# Shaping a nanobody against an OB domain

The binder covers a face of an OB domain-containing protein from the TACK group, where strands rich in aromatic side chains are bordered by loops carrying hydrophobic and some charged residues. It is a 122-residue nanobody, which meets this surface with its three binding loops (CDR1, CDR2 and CDR3) and part of its framework. All structures and outcomes here are computed predictions, not laboratory measurements.

Target sequence: MALQVRVSELKRGVKHVVVEGVVRDMGPVKEFQLPEPLEPARYATATLADDSGEIKLTLWNYDMEGVEAGKRIRVEDGYVTSFKGRLQLNVGFTGRVVLLGAT

Starting nanobody: QVQLVESGGGLVQPGGSLRLSCAASGRDVFMGRFYFMAWFRQAPGQGLEAVATIYRSGGSIYYADSVKGRFTISRDNSKNTLYLQMNSLRAEDTAVYYCAALDGTPSPRLYWGQGTLVTVSS

Numbering is sequential along each chain and follows no antibody scheme. Residues belong to the binder unless marked as the target's. Each step makes swaps in the running best and is compared with it.

## Step 1

What does S to N at position 107, in CDR3, do?

Result: Predicted binding is essentially unchanged, and the starting design remains the running best. Both small polar side chains rest against target F83, and the amide finds no new partner.

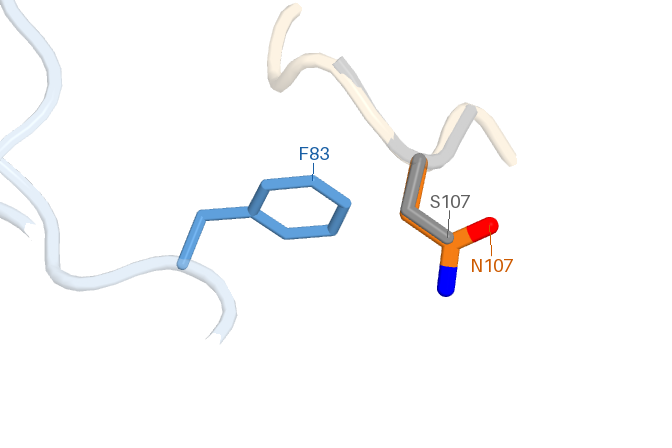
S to N at position 107 beside target F83, with the old side chain gray, the new one orange and target residues blue. Only one of the repeated predictions is pictured each time, with dashes for its possible hydrogen bonds; the description keeps to bonds found in a majority of the models.

## Step 2

How does R to M at position 33, in CDR1, fare?

Result: The swap is predicted to strengthen binding and is carried forward. Both residues lie against target Y79 and hydrogen-bond to it through the backbone, so the contacts alone do not explain the gain. Methionine may cover the ring without the cost of partly burying a charge.

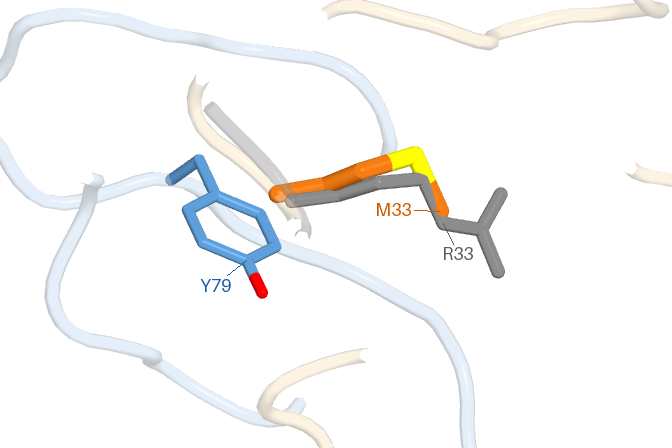
R to M at position 33, beside target Y79.

## Step 3

What follows from Y to L at position 35, G to S at position 58 and P to L at position 108, one in each CDR?

Result: Predicted binding is reduced, so the swaps are dropped. L35 still meets target W60 but lacks the hydroxyl to bond with target N61. S58 makes no lasting contact, while L108 keeps proline's aromatic neighbours. The lost hydrogen bond is a plausible cause, though no swap is isolated.

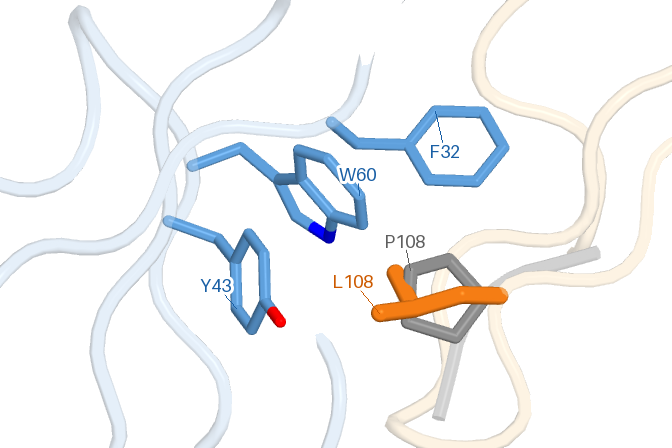
P to L at position 108, among target F32, Y43 and W60.

## Step 4

What happens with F to I at position 30 and M to L at position 33, in CDR1, plus R to L at position 56, in CDR2?

Result: The set is predicted to destabilize the complex and is not kept. F30 lies against target K15 and Y79, whereas the smaller I30 only grazes the lysine. L33 stays on target Y79 but loses its backbone hydrogen bond, and L56 cannot make arginine's salt bridge to target D63. Any of these losses could contribute.

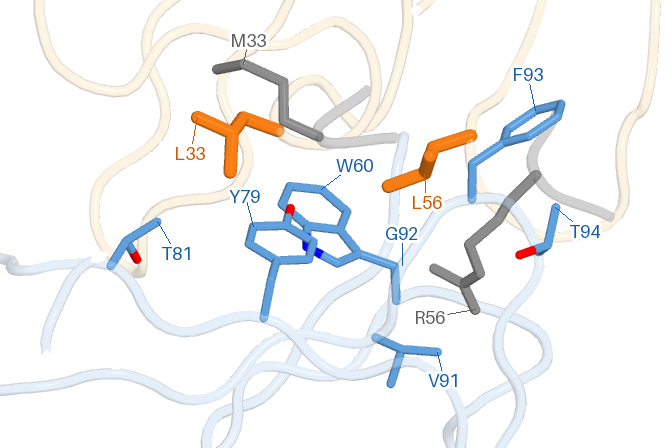
R to L at position 56 and M to L at position 33, near target Y79, G92 and F93.

## Step 5

What does M to L at position 33 do alone?

Result: It is predicted to weaken binding, so M33 stays. Leucine preserves the contacts with target Y79, but neighbouring G32 loses its backbone hydrogen bond to target F93. A branched side chain may shift the loop where flexible methionine fits.

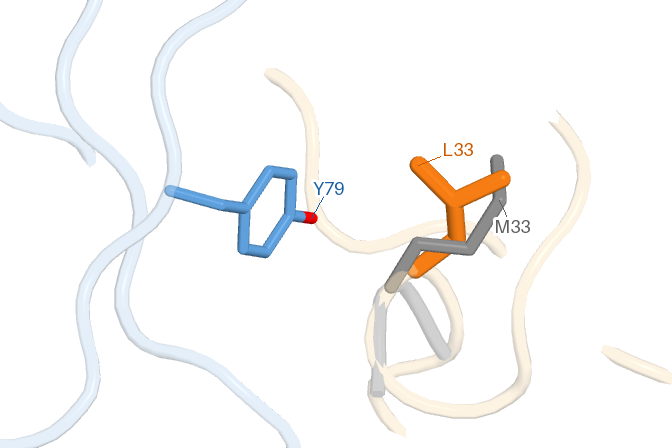
M to L at position 33, beside target Y79.

## Step 6

How does the design respond to Y to V at position 62, in CDR2, with P to T at position 106 and P to M at position 108, in CDR3?

Result: Predicted binding is greatly reduced, and the running best stands. V62 no longer reaches target L38. T106 moves from target F83 and Q88 to target T81, and M108 trades target F32 for target F83. Removing both prolines may reshape CDR3, though each swap's share is unknown.

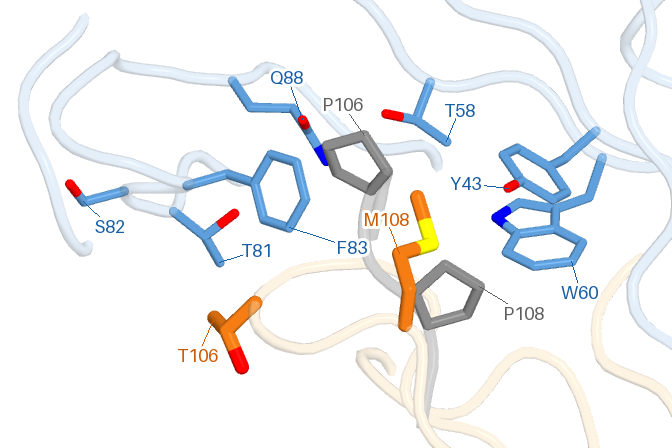
P to M at position 108 and P to T at position 106, near target Y43, W60, T81 and F83.

## Step 7

What is the effect of P to A at position 106?

Result: Alanine is predicted to stabilize the complex and joins the running best. Where proline leans on target F83 and Q88, A106 settles against target T58 and forms a backbone hydrogen bond with it. T105 also gains contact with target N90. Alanine is small and has the backbone NH that proline lacks, which may let the loop sit closer to the strand.

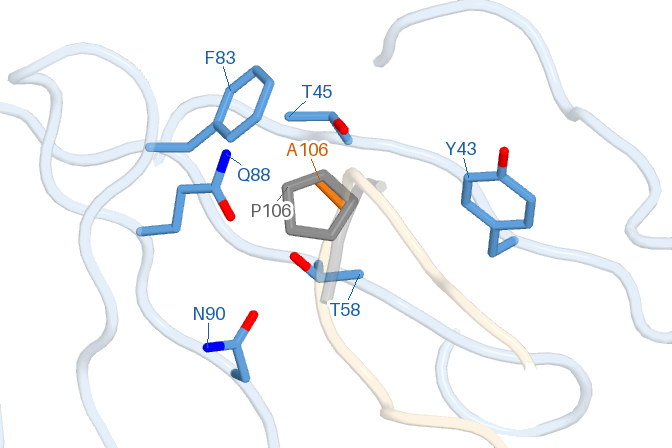
P to A at position 106, near target T58, F83, Q88 and N90.

## Step 8

What about A to L at position 106?

Result: This swap is predicted to weaken binding sharply, so A106 stays. Leucine keeps the contacts with target T58, reaches target T45 and Q88, and adds a backbone hydrogen bond to the latter. These gains do not explain the loss, but the larger side chain may crowd a tight site. More contact need not mean a better fit.

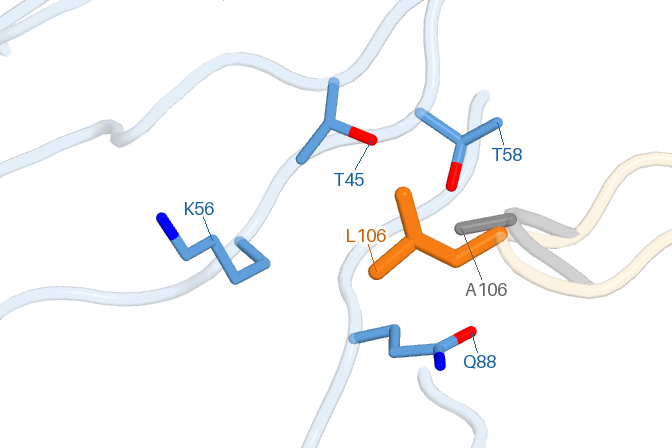
A to L at position 106, near target T45, T58 and Q88.

## Step 9

What comes of F to L at position 36, in CDR1, with R to K at position 56 and S to G at position 57, in CDR2?

Result: Predicted binding is improved, and all three swaps are carried forward. L36 holds target L34 but releases target L38. K56 retains the salt bridge to target D63 and adds a hydrogen bond to the backbone of target G95, while G57 preserves the backbone bond with target F93. Elsewhere, T105 gains a backbone hydrogen bond to target W60. The smaller residues may let the loops settle better, but none can be credited alone.

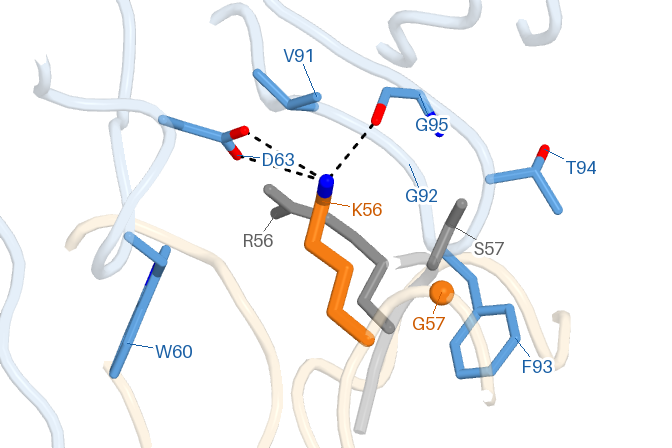
R to K at position 56 and S to G at position 57, near target D63, F93 and G95.

## Step 10

How does CDR3 take D to E at position 103, G to Y at position 104 and S to Q at position 107?

Result: Together they are predicted to weaken binding and are discarded. E103, like aspartate, only brushes target W60. Y104 spreads over target W60, G92 and F93, and its backbone hydrogen bond switches from target W60 to target Y79. Q107 adds a bond to target Q88. Meanwhile M33 loses its backbone bond to target Y79, suggesting that the bulky tyrosine disturbs CDR1.

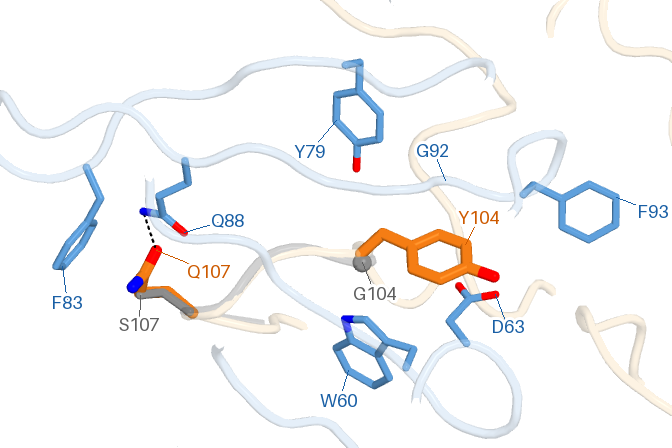
G to Y at position 104 and S to Q at position 107, near target W60, Y79, F83 and Q88.

## Step 11

What do L to F at position 36, G to N at position 57 and T to S at position 105 do together?

Result: Predicted binding is reduced, and none is kept. F36 regains target L38, and N57 maintains the backbone bond with target F93. In CDR3, S105 loses the backbone bond to target W60 and A106 no longer rests on target T58, so a less settled loop may be responsible.

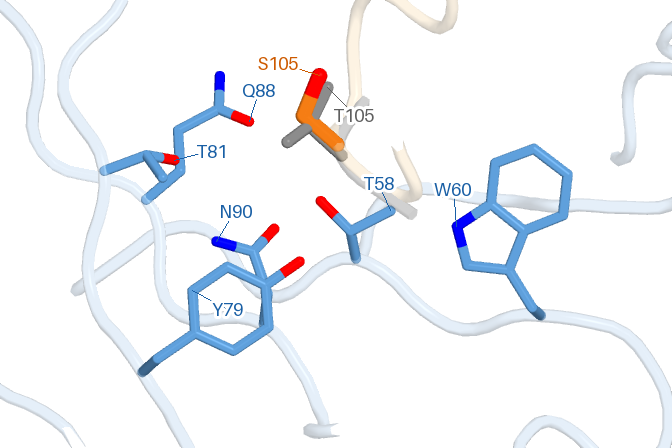
T to S at position 105, near target T58, W60 and N90.

## Step 12

What is predicted for M to R at position 33, A to P at position 106 and P to G at position 108?

Result: The combination is predicted to destabilize the complex severely and is dropped. The first two swaps undo earlier gains: R33 keeps its contacts with target Y79, but P106 gives up the bond to target T58. P108 nestles among target F32, Y43 and W60, whereas glycine hardly reaches them, probably leaving this aromatic patch poorly covered.

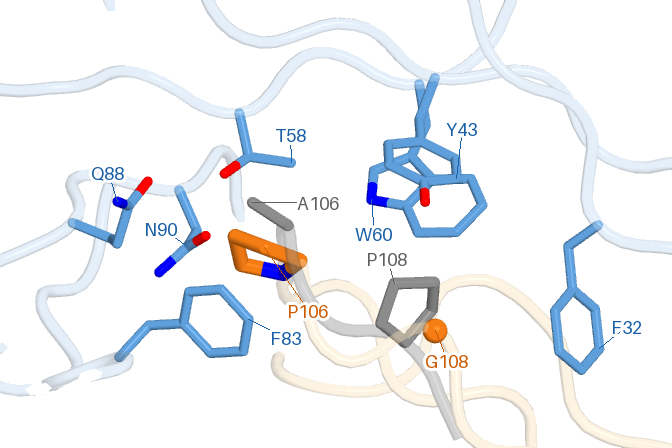
A to P at position 106 and P to G at position 108, near target F32, Y43, T58 and W60.

## Step 13

How do M to R at position 33, K to R at position 56 and S to N at position 107 fare?

Result: They are predicted to weaken binding, leaving the running best in place. R33 and N107 keep their predecessors' partners. R56 still pairs with target D63 but bonds to the backbone of target V91 instead of target G95, and T105 loses its bond to target W60. Step 2 suggests that R33 accounts for some of the decline.

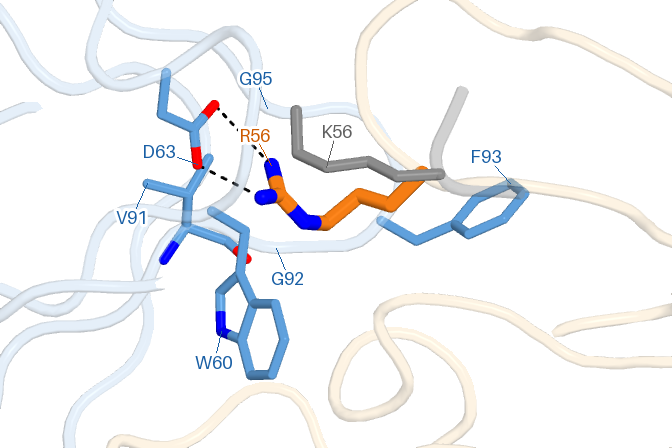
K to R at position 56, near target D63, V91 and G95.

## Step 14

What if M to L at position 31, in CDR1, accompanies M to R at position 33 and K to R at position 56?

Result: Predicted binding is greatly reduced, and the set is discarded. The arginines behave as in step 13, and T105 again loses its bond. L31 gives up methionine's faint touch on target F93, a difference too small to explain the larger drop.

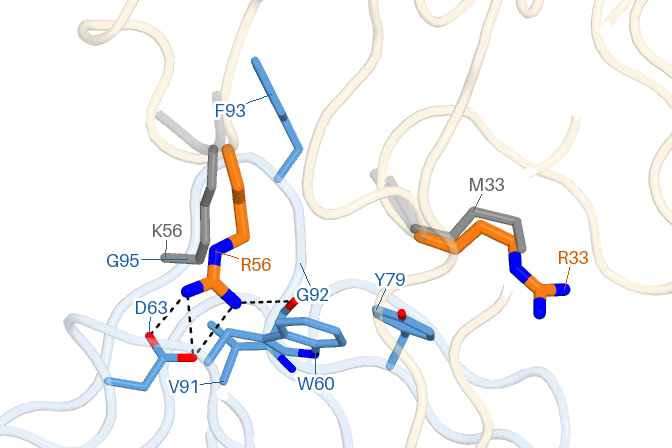
K to R at position 56 and M to R at position 33, near target D63, Y79 and F93.

## Step 15

What results from K to H at position 56, Y to V at position 62 and, in CDR3, L to W at position 102?

Result: These swaps are predicted to weaken binding markedly and are not kept. H56 hydrogen-bonds to target D63 and nearby backbone but, being mostly uncharged, makes no salt bridge. V62 leaves target P37 and L38, and W102 exchanges target W60 for target L34. The missing charge and the added bulk in CDR3 are both plausible causes.

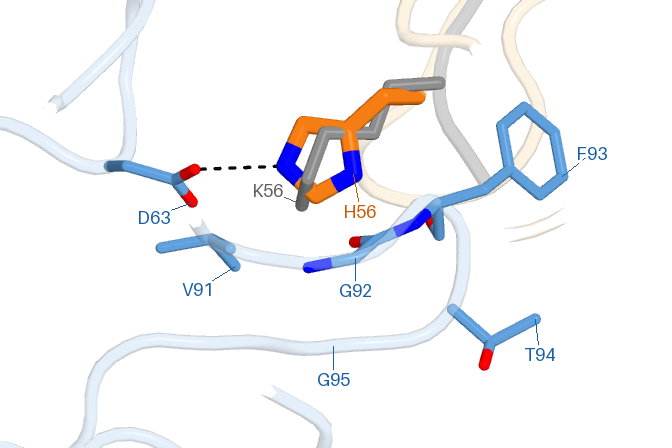
K to H at position 56, near target D63, G92 and F93.

## Step 16

What does S to W at position 107 do?

Result: Predicted binding stays about level, so S107 remains. Tryptophan lies against target F83 just as serine does. Together with step 1, this suggests a site with spare room but little reward for filling it.

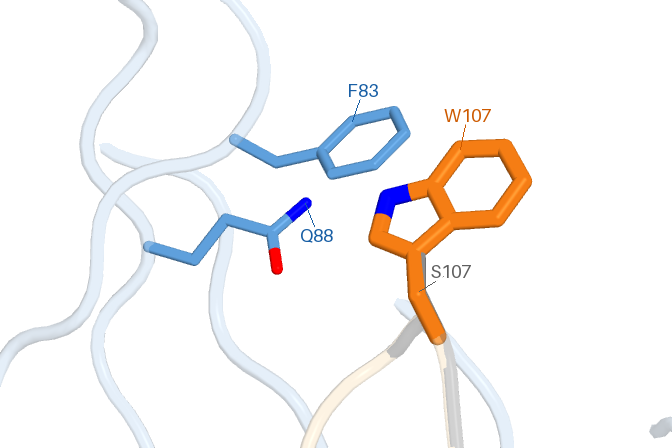
S to W at position 107, near target F83 and Q88.

## Step 17

What follows from D to Q at position 28 and G to I at position 32, in CDR1, with K to I at position 56?

Result: The set is predicted to destabilize the complex greatly and is dropped. Q28 loses the salt bridge to target R12, and I56 the one to target D63. I32 lacks glycine's backbone bond with target F93, and F30 no longer lies against target K15 and Y79. Lost charge pairs and a displaced CDR1 may both contribute.

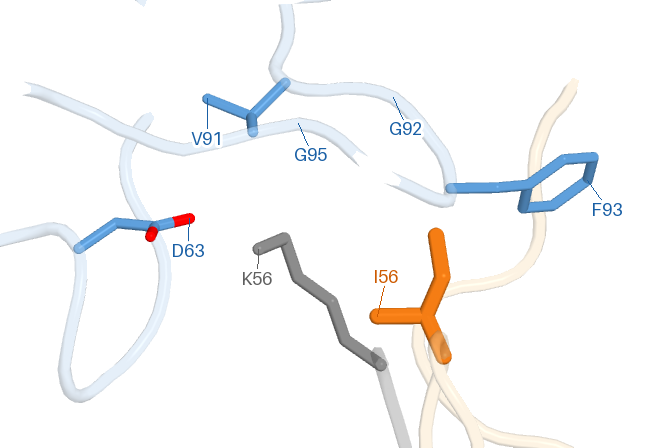
K to I at position 56, near target D63, G92 and F93.

## Step 18

How does Y to I at position 62 fare?

Result: Predicted binding is about the same, and Y62 is retained. Tyrosine covers target P37 and L38, while isoleucine makes no lasting contact. This contact therefore seems dispensable, hinting that the large losses in steps 6 and 15 owe more to the swaps accompanying V62.

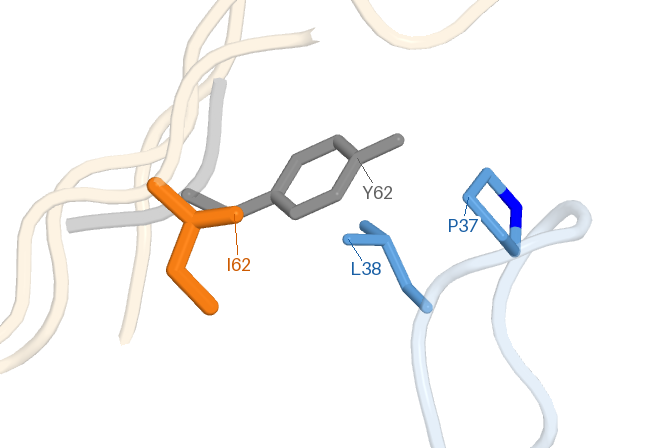
Y to I at position 62, near target P37 and L38.

## The overall best design

The best design comes from step 9, and its predicted binding is greatly improved over the start. It carries R to M at position 33, F to L at position 36, R to K at position 56, S to G at position 57 and P to A at position 106.

Final sequence: QVQLVESGGGLVQPGGSLRLSCAASGRDVFMGMFYLMAWFRQAPGQGLEAVATIYKGGGSIYYADSVKGRFTISRDNSKNTLYLQMNSLRAEDTAVYYCAALDGTASPRLYWGQGTLVTVSS

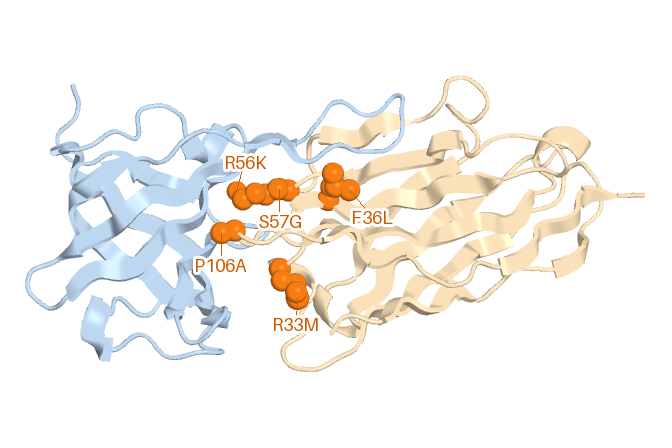
The final complex, with the target pale blue, the binder pale orange and side chains that differ from the start as orange spheres.

## What this target wants from a binder

The clearest preferences come from single swaps. Against target Y79, the predictions favor flexible, uncharged methionine at position 33 over arginine or leucine. Beside target T58, they favor small alanine at position 106 over proline and, by a wide margin, leucine.

Grouped swaps give more tentative guidance. The predictions favor compact hydrophobic residues, L102 and P108, on the aromatic patch around target F32 and W60, and aromatic F30 and Y35 in CDR1. They also favor charged partners for target D63 and R12, supplied by K56 and D28, and glycines at positions 32, 57 and 104, where the backbone bonds to target F93 or W60.

Position 107 tolerates asparagine or tryptophan, and position 62 isoleucine, without predicted gain. The changes to avoid are those that add bulk where the binder's backbone meets the target, remove the salt bridges or uncover the aromatic patch.